# Side-chain replacements in a minibinder against a PilZ domain-containing protein

The target was a bacterial PilZ domain-containing protein.

Target sequence: MKVQLQRQAVRLRVDEEELAQLLAGESVENLTRFGGDRGWGMVLSLHAGQQAVLLEGSEYCRLMLPREAVQSLALRLPCRDGLGFGIALDDDISLQLQFDVDVRDSLRQRGPHRRAPST

Starting binder sequence: SSEEEEEILERFKKYPPEIQEYYEDLYFAIKLQYPGLSPKEIEEESAKYLEKYFKPEHPELYKEFLKHLKQ

This is the structural model for those sequences.
Amino acid sequence: MKVQLQRQAVRLRVDEEELAQLLAGESVENLTRFGGDRGWGMVLSLHAGQQAVLLEGSEYCRLMLPREAVQSLALRLPCRDGLGFGIALDDDISLQLQFDVDVRDSLRQRGPHRRAPST
Amino acid sequence: SSEEEEEILERFKKYPPEIQEYYEDLYFAIKLQYPGLSPKEIEEESAKYLEKYFKPEHPELYKEFLKHLKQ
């Protein structure tokens, strides 16, 4: 999973294999170690709720996205647009979360549009 | 213990289907995120996240959940 952080904006990108893992009820992750027990990362999974949820942690955070929203996105792939979520935190701080599926990988997996076999 | 977890999971089956599924997802996510917690501590922590994230969206279902907590 690719993760981009820019202030209060978080962008998550998965490929089709990782999307299949999420939809199967598995988690996907991006974990980075900085020595000792120090590290940073995000673990992504799906849940039955209608909002994104953040479980805080010292070494990594866990994000849960609405399963129904991700299922709906999967049905319309290939798609350049993803899902947007706001997560309210303490002290009137919020995260802006963007989730998408790699459009180039979706094109490879879901069908040829220039490479249809000649018969 | 596994007996405590089984008892907690049996209580979840008594909840309305909508909150049951939500709470179950939270329970197992918290178990994975905080692996040192006992089943009772996971249940307590799950209730905090339920209040933070579920109560604002579903205040009436949250009230029903609170009734089940009183046993």

Nothing was measured experimentally; all structures and effects on binding were computed predictions.

## p.Tyr34Arg + p.Tyr53Met

When p.Tyr34Arg + p.Tyr53Met was applied to the starting binder, predicted binding fell sharply. The binder's loop residue Tyr34 had rested against target Glu56 and hydrogen-bonded to its backbone, while Tyr53 in helix 3 had covered target Val53. The candidate could not be placed reliably. Lost aromatic packing may have been responsible, but neither replacement was tested alone.

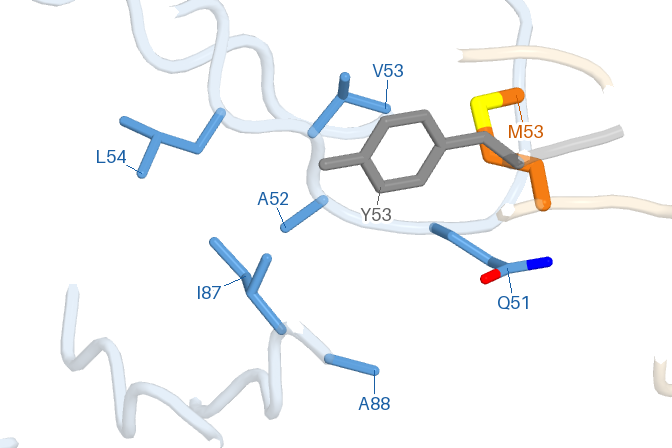
Binder p.Tyr53Met near target Val53, Ile87 and Ala88, with the old side chain gray, the new one orange and target residues blue. Each close-up shows one of several predicted models, with close polar atoms joined by dashes; only those that persist from model to model count as bonds in the text.

## p.Asp25Trp + p.Tyr49Phe

The p.Asp25Trp + p.Tyr49Phe candidate was predicted to bind far less strongly. In binder helix 2, Asp25 had touched target His47, hydrogen-bonded to the Ala48 backbone and formed a salt bridge with Arg67; binder Tyr49 had lain against target Leu55. No dependable complex emerged, leaving both the bulky tryptophan and the lost tyrosine hydroxyl as possible causes.

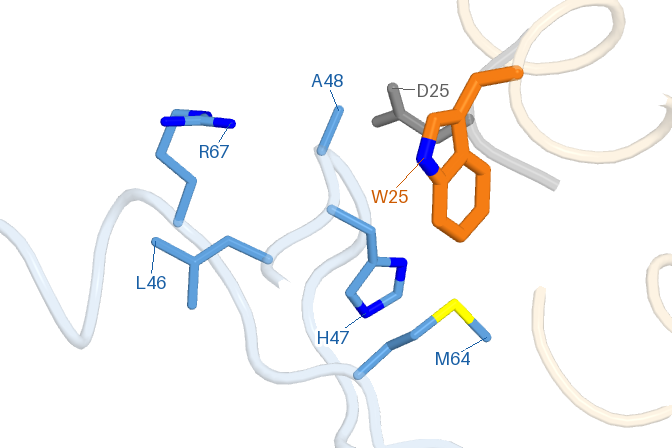
Binder p.Asp25Trp near target His47, Ala48 and Arg67.

## p.Asp25Asn + p.Leu26Tyr

Applied to the starting design, p.Asp25Asn + p.Leu26Tyr yielded equivalent predicted binding. Neutral Asn25 kept the contacts with target His47 and Ala48 but lost the salt bridge. Binder Leu26 had only grazed target Met64, whereas tyrosine lay against both Met64 and His47, perhaps offsetting that loss.

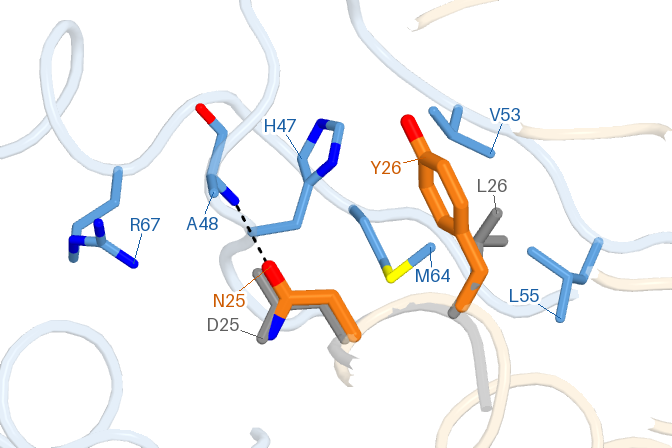
Binder p.Asp25Asn + p.Leu26Tyr near target His47, Ala48, Met64 and Arg67.

## p.Glu57Asn

For p.Glu57Asn, the prediction was about the same binding. Glu57, in binder helix 3, had leaned on target Gln51; the shorter asparagine scarcely reached it, suggesting that this contact contributed little.

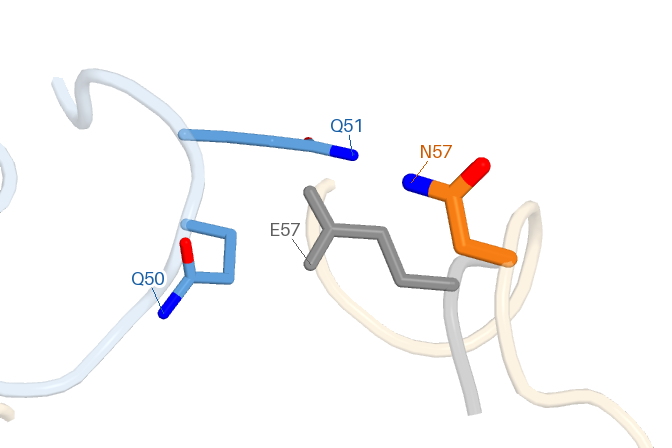
Binder p.Glu57Asn beside target Gln50 and Gln51.

## p.His68Asn

With p.His68Asn applied, predicted binding stayed flat. Neither side chain at this position in binder helix 4 made lasting contact with the target.

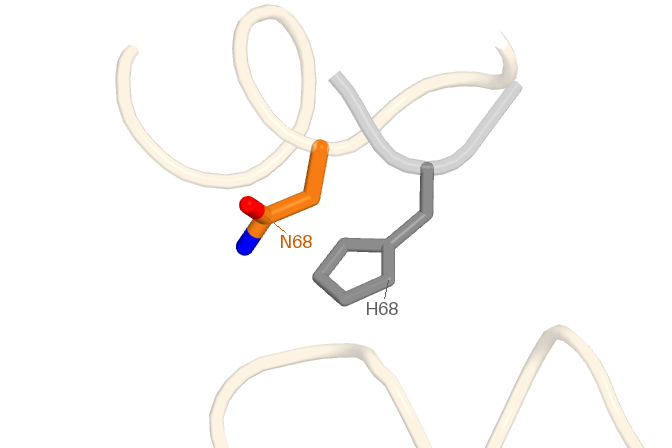
Binder p.His68Asn, with no target residue near enough to draw.

## p.Ala29Met + p.Gln33Lys

The p.Ala29Met + p.Gln33Lys candidate was expected to bind much less strongly. In binder helix 2, Ala29 had sat against target Met64, while Gln33 had contacted target Leu55 and Tyr60 and hydrogen-bonded to the backbones of Glu56 and Tyr60. The new binding mode was uncertain. Lysine cannot accept hydrogen bonds as glutamine does, and methionine might have crowded the interface, but their effects were not separated.

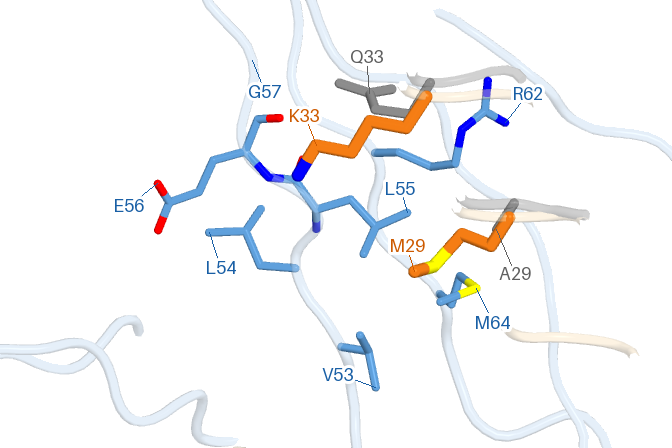
Binder p.Ala29Met + p.Gln33Lys, overlaid on the earlier pose, near target Leu55, Glu56, Arg62 and Met64.

## p.Pro16Asp

Introducing p.Pro16Asp yielded a binder modelled as equivalent to the starting design. This binder loop position had no persistent target contact before or after.

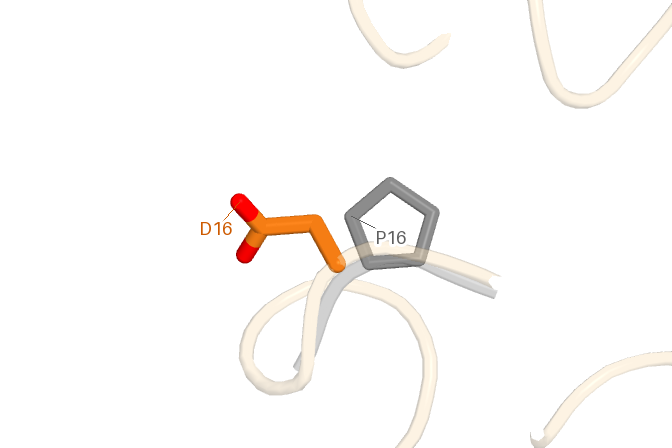
Binder p.Pro16Asp, with no target residue within drawing range.

## p.Glu57Gln

The computed outcome for p.Glu57Gln was essentially unchanged binding. Glutamine only brushed target Gln51, so the binder's negative charge here appeared dispensable.

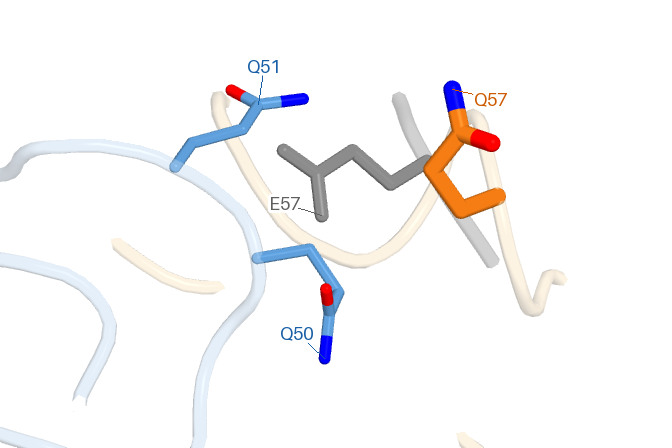
Binder p.Glu57Gln beside target Gln50 and Gln51.

## p.Glu57Phe

When p.Glu57Phe was applied, predicted binding held level. The ring preserved contact with target Gln51, and binder Gln33 gained a hydrogen bond to target Tyr60, without evident benefit.

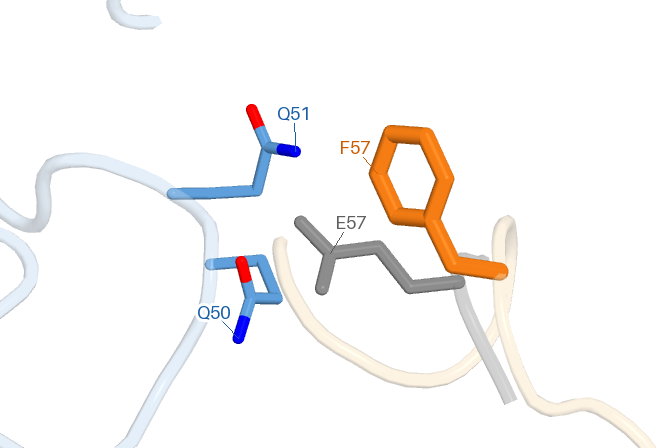
Binder p.Glu57Phe beside target Gln50 and Gln51.

## p.Ala29Gln + p.Glu57Tyr

The p.Ala29Gln + p.Glu57Tyr candidate was predicted to bind about as strongly as the starting binder, which remained the best design so far. Gln29 retained contact with target Met64, lay against Arg62 and hydrogen-bonded to Ser45 and Arg62; binder Tyr57 still met target Gln51. The cost of stripping water from polar groups may have cancelled the new bonds.

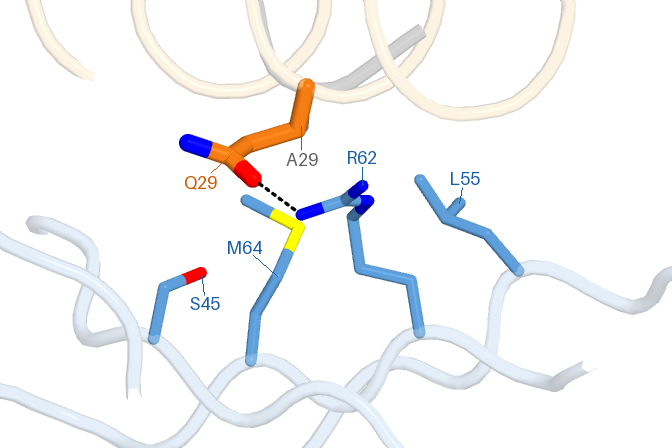
Binder p.Ala29Gln near target Ser45, Arg62 and Met64.

## p.Gln20Glu

Applied to the starting design, p.Gln20Glu yielded a tighter predicted binder and was carried forward. Neither residue at this helix 2 position steadily touched the target. Elsewhere, binder Glu57 gained contact with target Gln50, and binder Ile30 eased away from target Leu55. These shifts did not clearly explain the improvement.

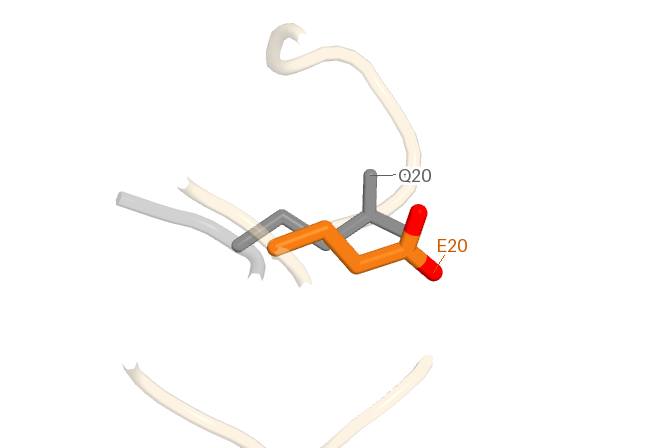
Binder p.Gln20Glu, with no target residue close enough to show.

## p.Glu21Tyr

For p.Glu21Tyr, the prediction was weaker binding than the best design so far. Glu21, in binder helix 2, had lightly touched target Ala48 and Arg67. Tyrosine grazed only Ala48, and binder Glu57 lost target Gln50. The replacement may have removed a useful attraction to the positively charged Arg67.

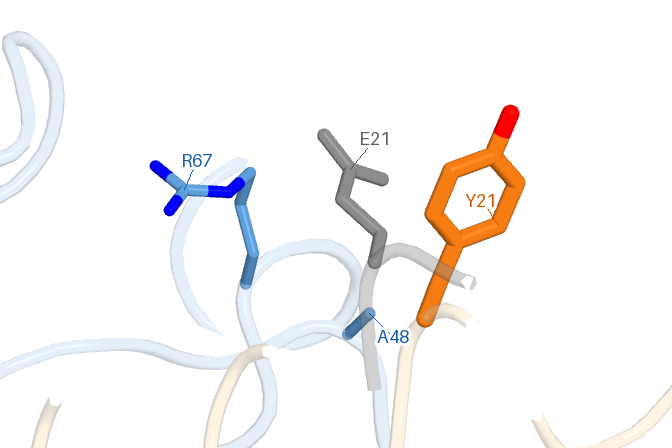
Binder p.Glu21Tyr near target Ala48 and Arg67.

## p.Lys52Arg

When p.Lys52Arg was applied, predicted binding rose, and the replacement was kept alongside p.Gln20Glu. In binder helix 3, Lys52 had formed a salt bridge with target Asp90 and a hydrogen bond to the Ala88 backbone. Arginine bridged both Glu56 and Asp90 and lay along Ala88 and Leu89, probably because its broad, flat guanidinium group could span this acidic patch. Binder Tyr49 and Tyr53 also gained hydrogen bonds to the target backbone at Glu56 and Ala88, respectively, while the binder Leu32 backbone lost its bond to target Tyr60.

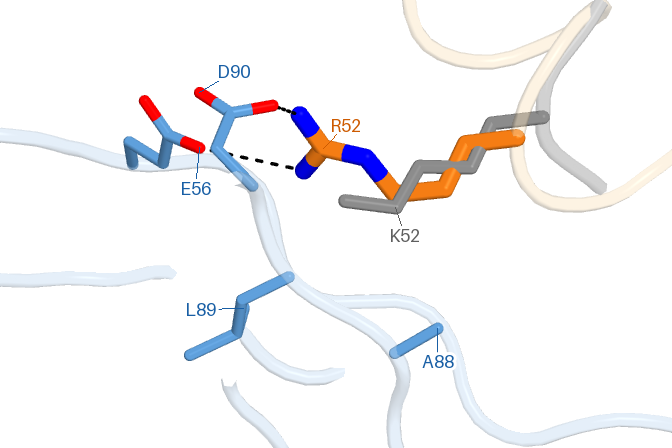
Binder p.Lys52Arg near target Glu56, Ala88, Leu89 and Asp90.

## p.Leu32Ala

The p.Leu32Ala candidate was expected to bind far less strongly. Leu32, in binder helix 2, had rested against target Arg62; alanine offered only a backbone hydrogen bond to target Tyr60. Binder Gln33 also lost its packing against target Leu55, as did Arg52 against target Ala88 and Leu89. A long side chain here apparently helped seat the wider interface.

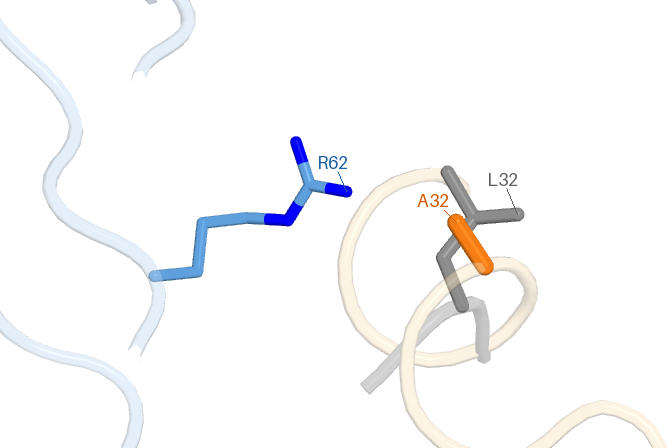
Binder p.Leu32Ala beside target Arg62.

## p.Ile30Lys

Introducing p.Ile30Lys yielded a much looser predicted binder. Ile30, in binder helix 2, had only skimmed target Leu55, yet the candidate had no trustworthy placement. Direct contact explained little; a charge at this hydrophobic position may have disturbed the binder's own packing.

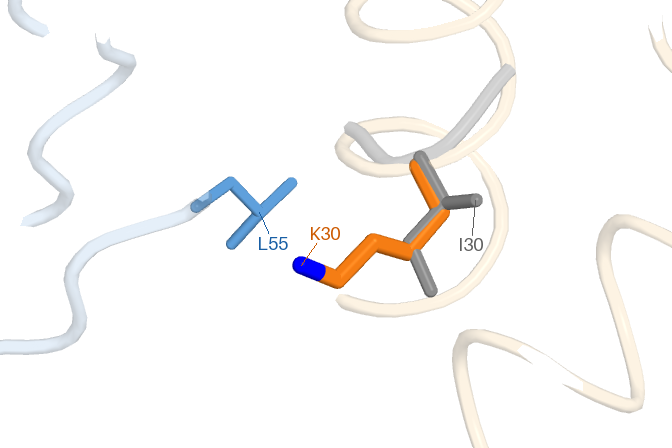
Binder p.Ile30Lys, overlaid on the earlier pose, beside target Leu55.

## p.Leu32Lys + p.Leu66Met

For p.Leu32Lys + p.Leu66Met, computed binding was about the same, and the pair was not retained. Lys32 preserved contact with target Arg62, plausibly because its long aliphatic stem could substitute for leucine where alanine could not. Position 66, in binder helix 4, remained without steady target contact, and binder Glu57 lost target Gln51.

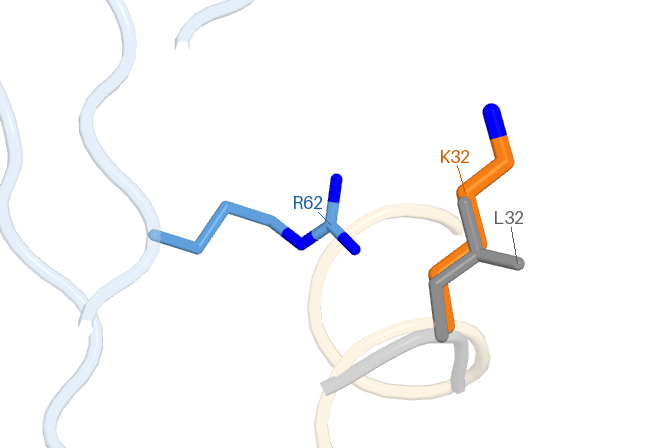
Binder p.Leu32Lys beside target Arg62.

## p.Arg52Gln

With p.Arg52Gln applied, predicted binding dropped steeply. Glutamine hydrogen-bonded to the target Ala88 backbone but gave up the salt bridges with Glu56 and Asp90 and the packing along Ala88 and Leu89. Binder Lys48 lost its bridge to target Glu56, and binder Tyr49 and Tyr53 lost their bonds to the target backbone. Position 52 thus seemed to need positive charge, preferably from arginine.

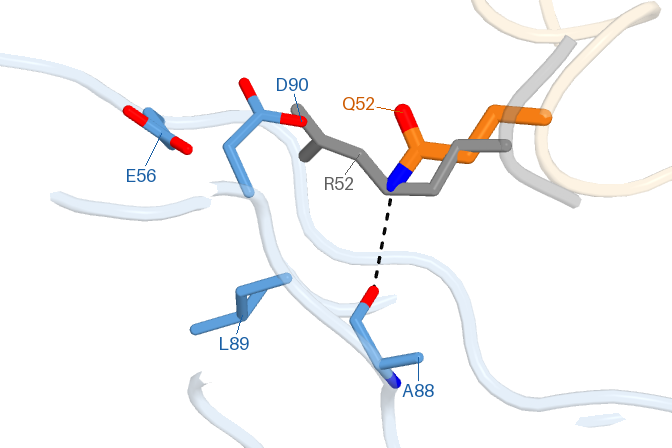
Binder p.Arg52Gln near target Glu56, Ala88, Leu89 and Asp90.

## p.Glu45Lys + p.Leu61Tyr

The p.Glu45Lys + p.Leu61Tyr candidate was predicted to bind more strongly and became the best design so far. Neither position, in binder helices 3 and 4 respectively, held a target contact before or after. Binder Tyr49 shifted its hydrogen bond from the backbone of target Glu56 to its side chain, and binder Glu57 lost packing against target Gln51. The charge reversal might have complemented the target's acidic patch from a distance, but neither replacement could be credited alone.

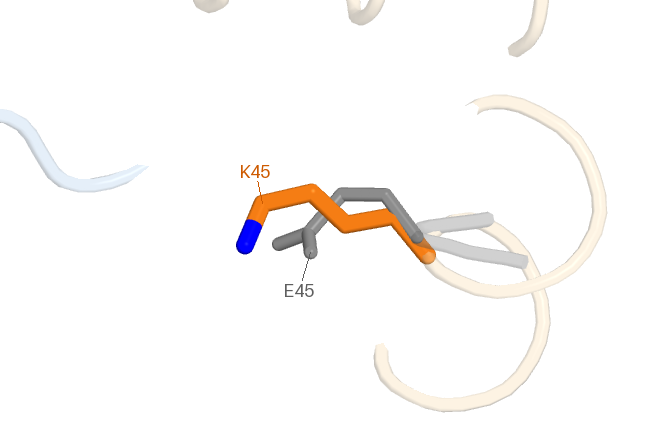
Binder p.Glu45Lys, with no target residue near enough to appear.

## p.Gln33Tyr + p.Tyr49Val

Applied to this binder, p.Gln33Tyr + p.Tyr49Val yielded far looser predicted binding. Gln33 had nestled against target Leu55, Tyr60 and Arg62, hydrogen-bonding to Arg62 and the Glu56 and Tyr60 backbones. Binder Tyr49 had covered target Leu55 and bonded to Glu56. No reliable complex was obtained; the ring at 33 may have been too bulky, the valine too short, or both.

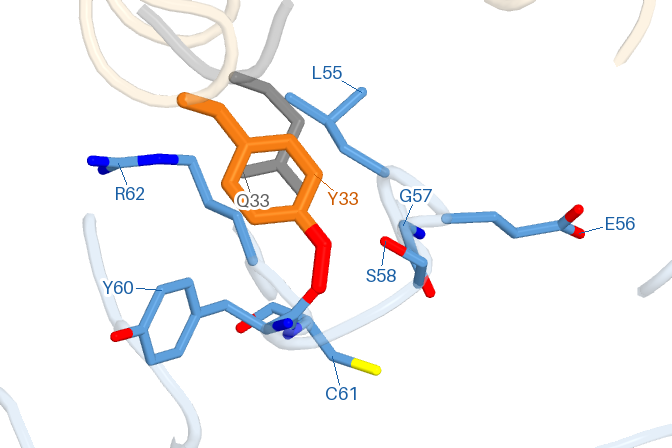
Binder p.Gln33Tyr near target Leu55, Glu56, Tyr60 and Arg62.

## The resulting design and the target's preferences

The best design overall carried p.Gln20Glu + p.Glu45Lys + p.Lys52Arg + p.Leu61Tyr and was predicted to bind far better than the starting binder.

Final binder sequence: SSEEEEEILERFKKYPPEIEEYYEDLYFAIKLQYPGLSPKEIEEKSAKYLERYFKPEHPEYYKEFLKHLKQ

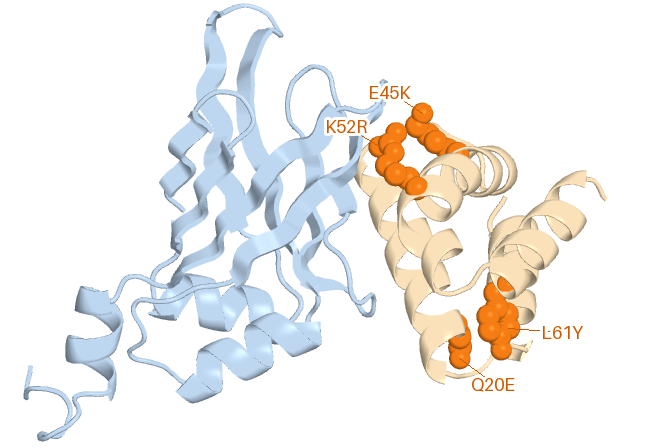
The final complex, with the target pale blue, the binder pale orange and side chains that differ from the start as orange spheres.

Binder helices 2 and 3 carried most of the modelled interface. In helix 3, the predictions favored arginine at 52, accompanied by Lys48, opposite target Glu56 and Asp90. In helix 2, they favored glutamate at 21 near target Arg67, hydrophobic isoleucine over lysine at 30, and a long side chain at 32 against target Arg62. Outside the direct contacts, they favored binder Glu20 and the Lys45 and Tyr61 pair.

Paired replacements gave less direct support for keeping a compact hydrogen-bonding residue at binder position 25, glutamine at 33 against the target backbone, and tyrosines at 34, 49 and 53 over target Glu56, Leu55 and Val53. Binder position 57 tolerated varied side chains, and added hydrogen bonds did not guarantee a gain. The predictions argued most clearly against shortening binder residue 32 to alanine, placing lysine at 30 or neutralizing 52.